The target was a helix-turn-helix domain-containing protein from Methylobacterium, possibly represented here by a single domain. Its binding site was a mostly helical surface rich in arginine.

Target sequence: MGWPACDQRRHPVSGVPYAVLRERARAMRLEIGASLDAIAAELGVTTAAVSKWVSDLPEHAAIVEANHQARAERRRLYPVGTRPYVTKLIRAGIAPAERIRLAQEAAR

Starting sequence of the 74-residue minibinder: HMSKSEKISKIISNLQDIDKAINDFLRKIDEARAAMEAEGLDPDDFDKAGLLDEAEDKVEDNLNEIIEYLKELQ

Folding the sequences together gives this model.
Amino acid sequence: MGWPACDQRRHPVSGVPYAVLRERARAMRLEIGASLDAIAAELGVTTAAVSKWVSDLPEHAAIVEANHQARAERRRLYPVGTRPYVTKLIRAGIAPAERIRLAQEAAR
Amino acid sequence: HMSKSEKISKIISNLQDIDKAINDFLRKIDEARAAMEAEGLDPDDFDKAGLLDEAEDKVEDNLNEIIEYLKELQ
Repeated sequence: MGWPACDQRRHPVSGVPYAVLRERARAMRLEIGASLDAIAAELGVTTAAVSKWVSDLPEHAAIVEANHQARAERRRLYPVGTRPYVTKLIRAGIAPAERIRLAQEAAR
Repeated sequence: HMSKSEKISKIISNLQDIDKAINDFLRKIDEARAAMEAEGLDPDDFDKAGLLDEAEDKVEDNLNEIIEYLKELQ
């Protein structure tokens, strides 16, 4: 039962009930692992709202942990400020050991 | 009296110091999460909302872009 009875939780632009947006956000996080920012943009809501809607999902916790582990590894291996350069090296197919060496030289 | 290029160089140096400080902060978070794991605690509790995860790349990417832009002005 709603409380109060006339209070409706709908998106002010689309009119879609927030309960529907919540279930869509959960489906996007679960099924394709979309970022909170991408989900927020797709649904026209804030990243904070998306975070609240998905934070109980095991898939969300797995994504967040994997991302933090990957960043910790990057911070161990690469000099500060070389991230755009390293991205280019990855796209060029440069091997990991060589990417690290090149990034360290570029930072000097 | 400083030239335009010298003023830009000082701004770049300051932004690079900020970038380093942000990275040092994040490395301490890495260490705290690793310590939690080593003690059998769940490191997921630190960023359960996933909001730090969403913010880290944006902050660093934007800062690096500003630095690169300023280098081009020299």

The binder met the site with two helices and their connecting loop. All structures and effects on binding described here came from computation, not from experiment. Each candidate was compared with the parent sequence, meaning the best design up to that point.

The substitution D47N made the modelled interaction much weaker. Asp47, in the binder's loop, had rested against target Val64 and His68 and hydrogen-bonded to the histidine. With asparagine, the binder could not be placed reliably. Because the two side chains are similar in size, the loss of charge or altered hydrogen bonding was the likely cause.

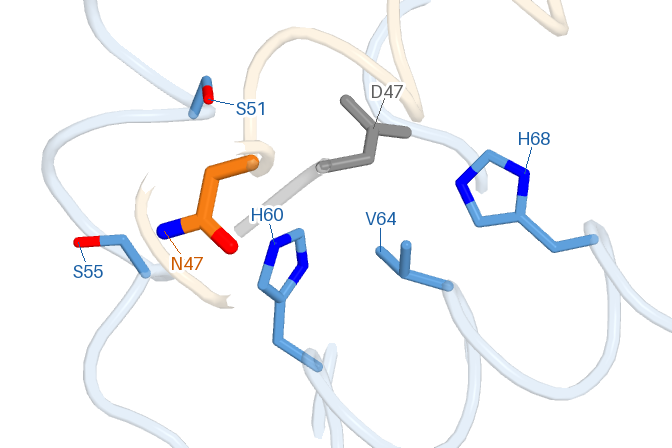
D47N near target Val64 and His68, with the old side chain in gray, the new one in orange and target residues in blue. Here and below, any dashes link polar atoms that lie close in one sampled model; the discussion ignores those that don't recur across predictions.

E54Q, in the binder's second helix, also greatly weakened the modelled interaction. Glu54 had contacted target Ser35 and Leu36 and hydrogen-bonded to the backbone of Leu36 and Asp37. The glutamine candidate had no dependable binding mode, suggesting that this stretch of backbone favored a charged acceptor.

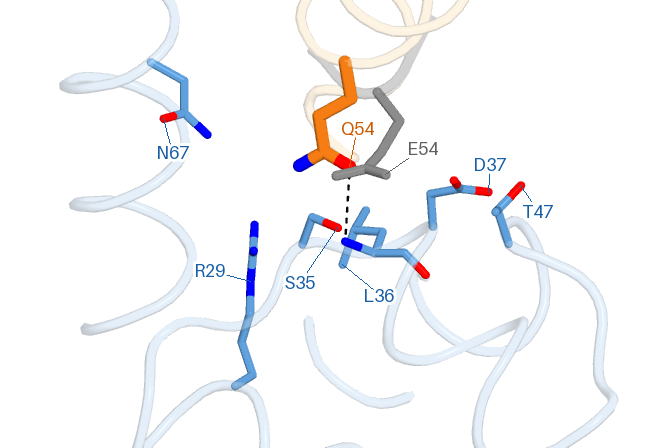
E54Q beside target Ser35, Leu36 and Asp37.

With R33K, the predicted interaction was far weaker. Arg33, in the binder's first helix, had formed a salt bridge with target Glu65 and lain against His68. Lysine kept the charge but left the complex uncertain, perhaps because it lacks arginine's reach and flat guanidinium group.

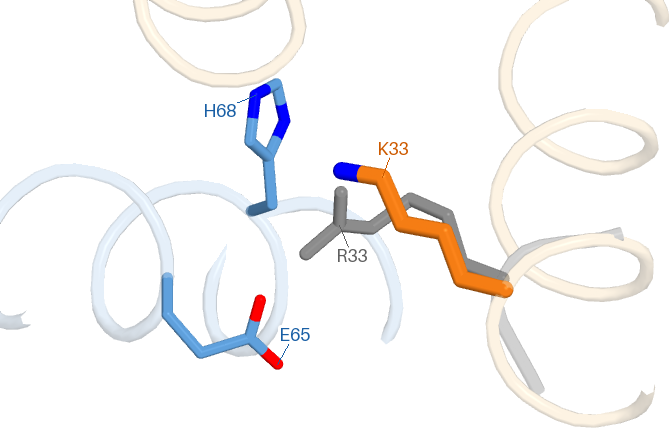
R33K overlaid on the parent pose, with target Glu65 and His68.

An aromatic substitution at the same position, R33Y, sharply weakened the modelled interaction. Tyrosine could in principle stack on target His68, but it could not replace the salt bridge to Glu65, and no reliable arrangement emerged.

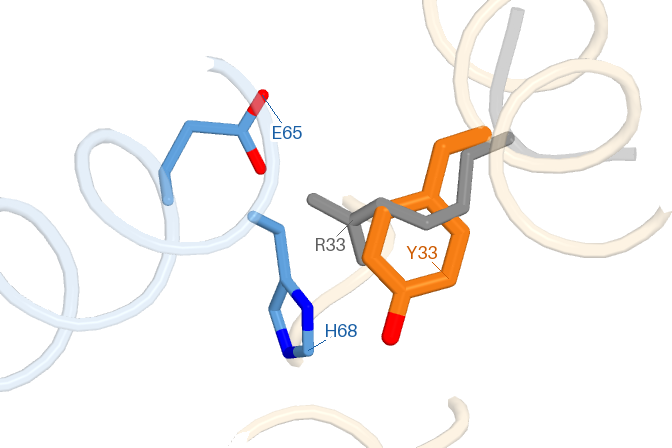
R33Y superimposed on the parent pose beside target Glu65 and His68.

The L26E candidate had a much weaker modelled interaction. Leu26, in the binder's first helix, had leaned on target Arg75. Although glutamate might have paired with that arginine, the binder's placement became uncertain. Nonpolar contact probably mattered more here than an additional complementary charge.

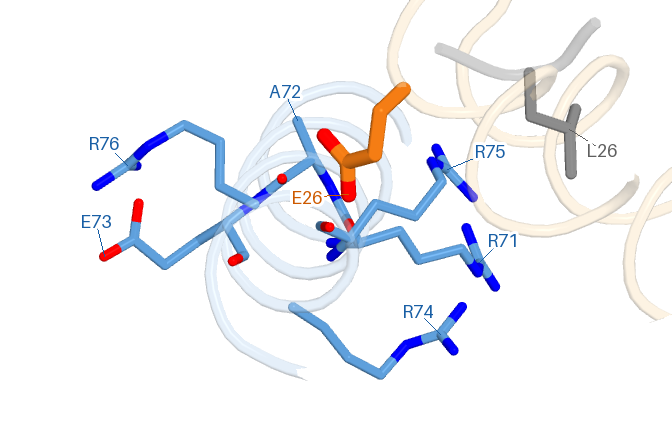
L26E laid onto the parent pose, with target Arg75 and its neighbors.

L26W left the strength of the modelled interaction about the same. Tryptophan preserved the contact with target Arg75, consistent with a preference for a hydrophobic residue. Elsewhere, binder Arg33 and Leu52 lost their packing against target His68, and Glu56 lost its hydrogen bond to it. The larger ring brought no net benefit, and Leu26 was retained.

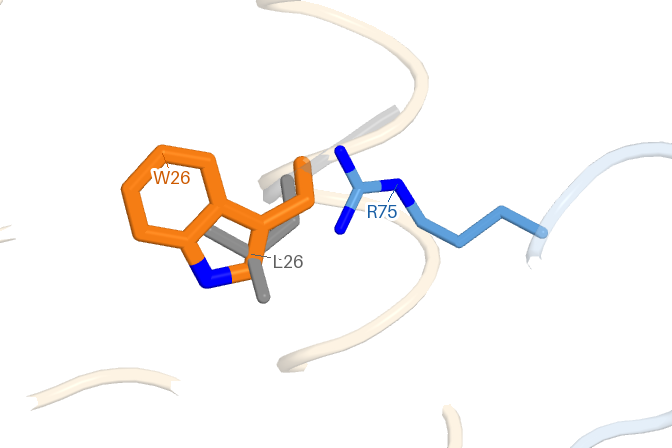
L26W next to target Arg75.

P43E weakened the predicted interaction considerably. Pro43, in the binder's loop, had only grazed target Glu65, yet the glutamate candidate could not be positioned with confidence. Proline may have held the loop in shape, or the new carboxylate may have been repelled by Glu65.

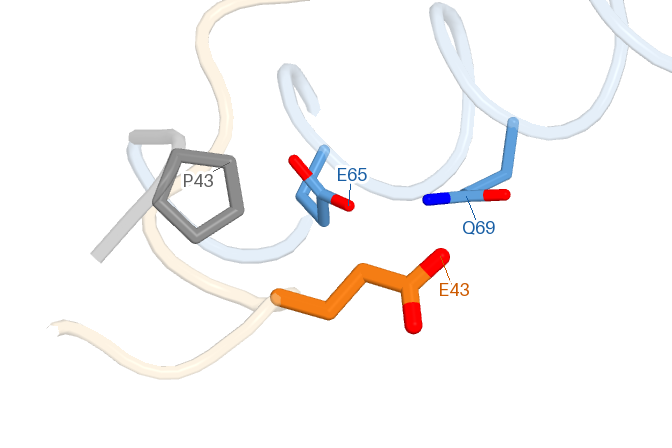
P43E overlaid on the parent pose near target Glu65 and Gln69.

The modelled interaction became much weaker with R33Q, and no trustworthy binding geometry remained. Glutamine is polar but cannot form the salt bridge that binder Arg33 made with target Glu65. Together with the lysine and tyrosine results, this suggested that both the charge and the shape of arginine mattered.

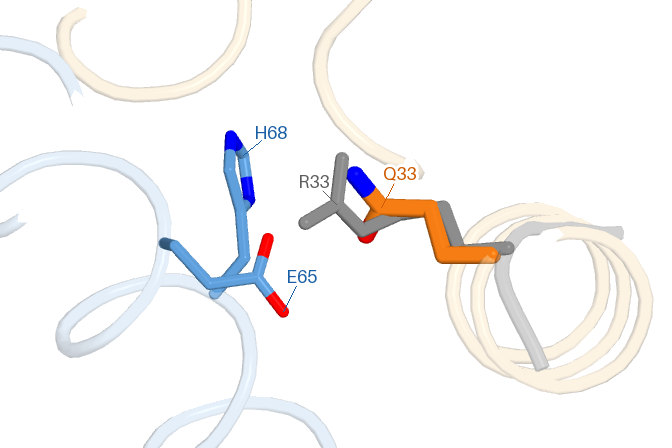
R33Q placed on the parent pose, with target Glu65 and His68.

D30L produced a far weaker modelled interaction. Asp30, in the binder's first helix, had sat against target Ala72 and formed a salt bridge with Arg75. The leucine complex was poorly defined, plausibly because a hydrocarbon side chain could not replace that ion pair.

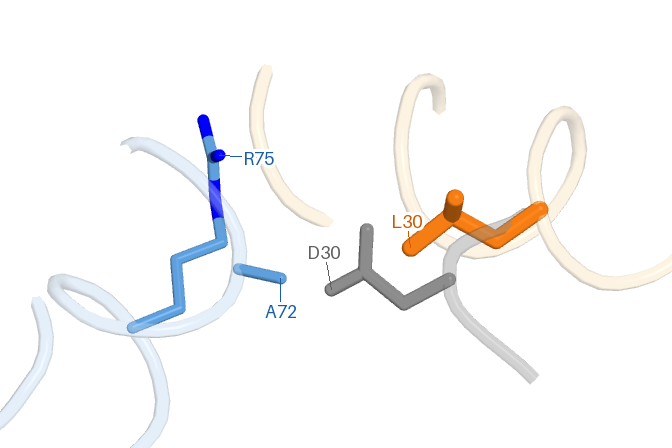
D30L beside target Ala72 and Arg75.

D19E greatly weakened the predicted interaction. Asp19, in the binder's first helix, had contacted Val80 in a target loop, whereas glutamate gave no reliable placement. Extending a negative charge toward a nonpolar residue may have been unfavorable, although the contacts did not explain so large an effect.

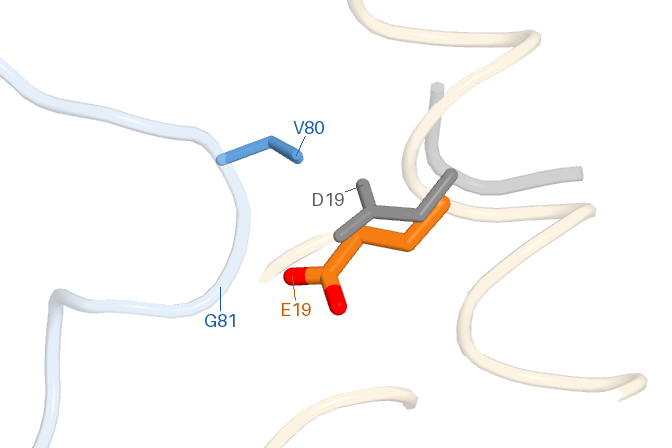
D19E near target Val80 and Gly81.

D44H made the modelled interaction stronger. Asp44, in the binder's loop, had been close to the similarly charged target Glu65. Histidine instead settled against target Ala61 and Val64, while binder Asp47 lost its packing against His68. Relief of repulsion and the new surface contact probably outweighed that loss. This candidate became the parent sequence.

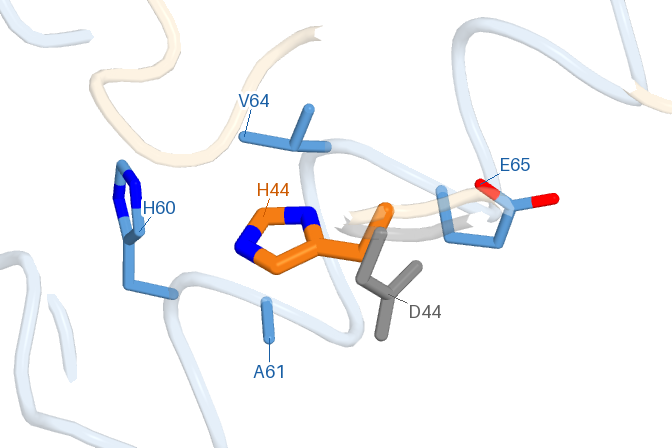
D44H among target His60, Ala61, Val64 and Glu65.

In the parent sequence carrying His44, R33K weakened the modelled interaction. Lysine touched and hydrogen-bonded to target His68 but lacked the salt bridge to Glu65. Binder Asp47 also lost its contact with Val64 and its hydrogen bond to His68, and binder Leu52 came away from His68. The new bond apparently did not compensate, and Arg33 was kept.

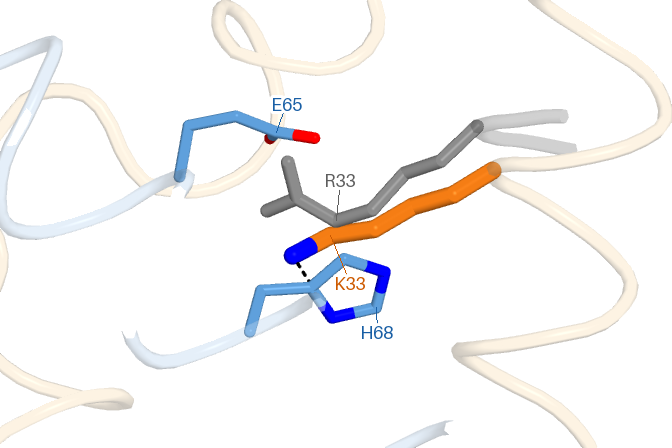
R33K with target Glu65 and His68.

The charge reversal K48D left the predicted interaction far weaker and the binding mode unresolved. Lys48, in the binder's loop, had hydrogen-bonded to target His60 through its backbone, so no lost side-chain contact explained the result. Another carboxylate beside binder Asp47 may have disturbed the loop.

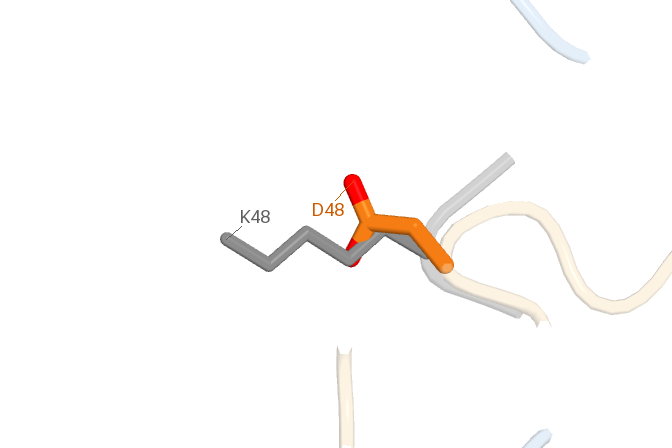
K48D, with no target residue near enough to be drawn.

With G50D, the modelled interaction was again much weaker. Gly50, in the binder's loop, had lain at the edge of contact with target Leu36, His60 and Val64. Aspartate yielded no credible complex, possibly because there was little room for a side chain or because the loop needed glycine's backbone freedom.

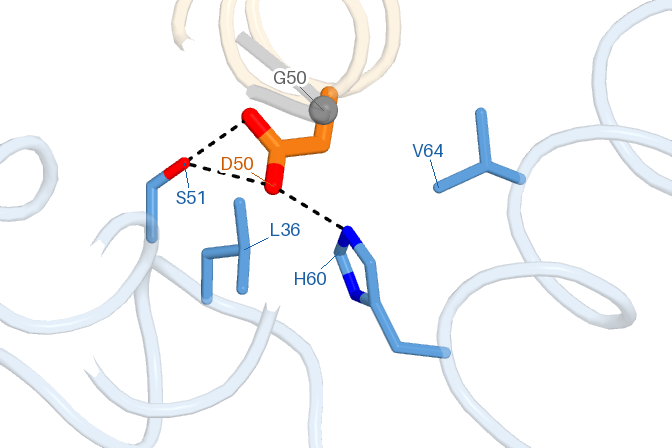
G50D amid target Leu36, Ser51, His60 and Val64.

K28S strengthened the modelled interaction. Neither lysine nor serine at this position in the binder's first helix made a persistent contact with the target. Elsewhere, binder Glu54 gained packing against target Asp37, but the effect was presumably indirect and its cause remained unclear. Ser28 joined His44 in the parent sequence.

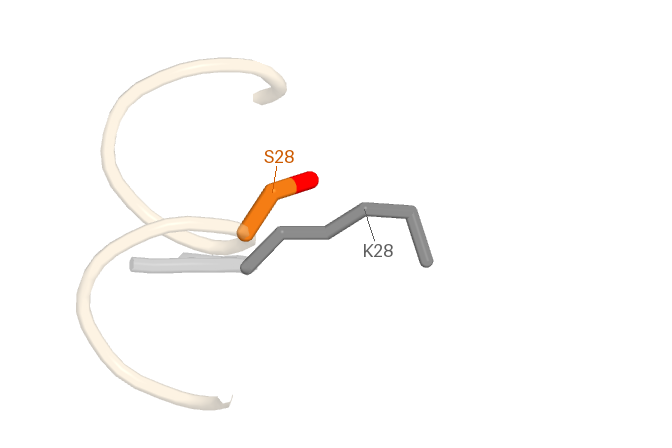
K28S, with no target residue within drawing distance.

D30E made the predicted interaction much weaker. Like aspartate, glutamate touched target Ala72 and formed a salt bridge with Arg75, so the contacts did not account for the difference. Taken with D30L, the result suggested that this binder position required a short side chain as well as a negative charge.

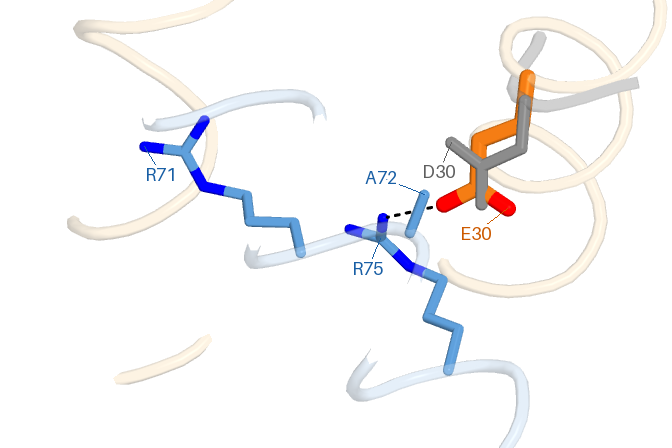
D30E alongside target Arg71, Ala72 and Arg75.

The D19Q candidate showed a stronger modelled interaction. In the current parent sequence, binder Asp19 only brushed target Gly81, and glutamine made similarly faint contact with Val80 and Gly81. Since the similarly sized glutamate had been unfavorable, albeit in an earlier background, removal of the charge was a likelier explanation than added length. Gln19 was carried forward.

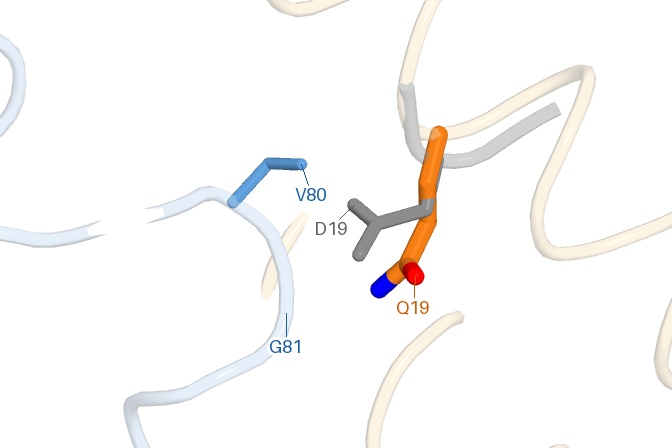
D19Q close to target Val80 and Gly81.

When R33K was introduced alongside Gln19, Ser28 and His44, the modelled interaction weakened. Lysine again exchanged the salt bridge with target Glu65 for a hydrogen bond to His68. Binder Arg27 lost its hydrogen bond to the backbone of target Arg75, while target His68 lost its hydrogen bond with Asp47 and its contact with Leu52. Arginine thus appeared to support contacts beyond its own, and it was retained.

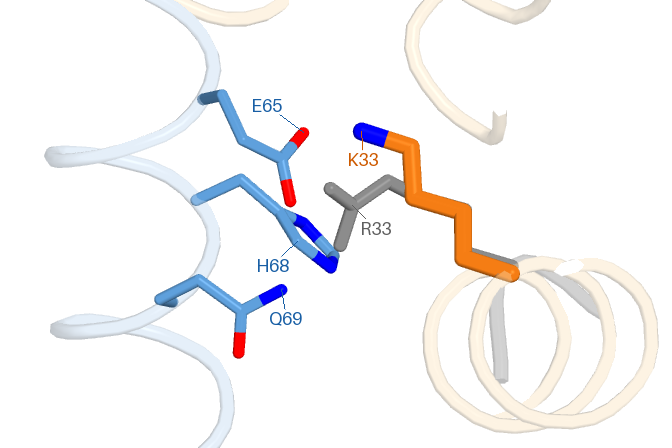
R33K near target Glu65, His68 and Gln69.

A49S left the predicted interaction essentially unchanged. Both alanine and serine at this position in the binder's loop hydrogen-bonded to target Ser51 through the backbone. The added hydroxyl gained no evident partner on the target, and the substitution was not adopted.

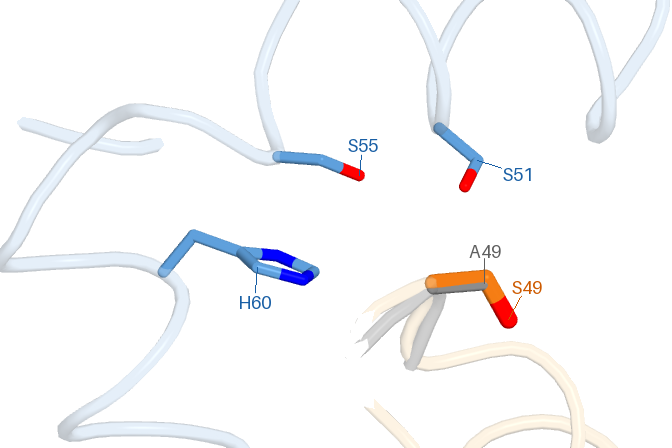
A49S with target Ser51, Ser55 and His60.

The best design overall combined D19Q, K28S and D44H. Its interface was predicted with confidence, and its modelled interaction was far stronger than that of the starting design.

Final sequence: HMSKSEKISKIISNLQDIQKAINDFLRSIDEARAAMEAEGLDPHDFDKAGLLDEAEDKVEDNLNEIIEYLKELQ

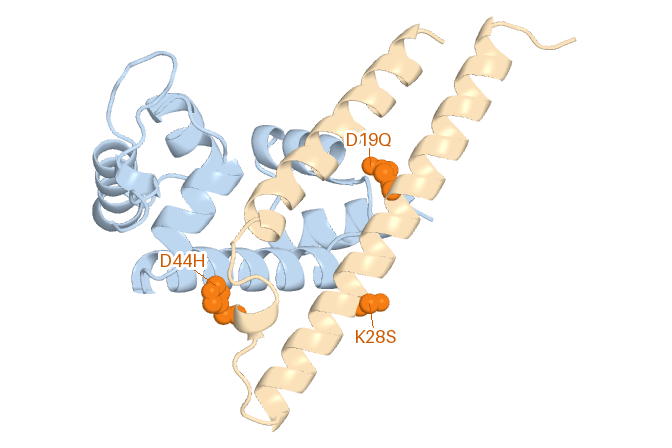
The whole final complex, with the target in pale blue, the binder in pale orange and the side chains changed by D19Q, K28S and D44H as orange spheres.

Overall, the predictions favored an acidic second helix in the binder, with Asp53, Glu56, Asp57, Glu60 and Asp61 facing the cluster of target Arg71, Arg74, Arg75 and Arg83, although these positions were not varied. On the same helix, they favored a carboxylate at position 54 to meet the backbone of target Leu36 and Asp37. The first helix did best with a hydrophobic residue at 26 and aspartate at 30, both against target Arg75, and with arginine at 33 spanning target Glu65 and His68. Neutral glutamine at 19 and serine at 28 were also preferred, despite little or no direct contact.

In the binder's loop, the predictions favored histidine at 44 against target Ala61 and Val64, aspartate at 47 bonded to target His68, and retention of Pro43, Lys48 and Gly50. They argued against adding negative charge merely because the target was rich in arginine, since acidic residues fared worse at binder positions 19, 26, 43, 44, 48 and 50. They also disfavored the seemingly conservative substitutions D30E, R33K, D47N and E54Q, each of which altered the reach or charge of a side chain engaged in a specific polar contact.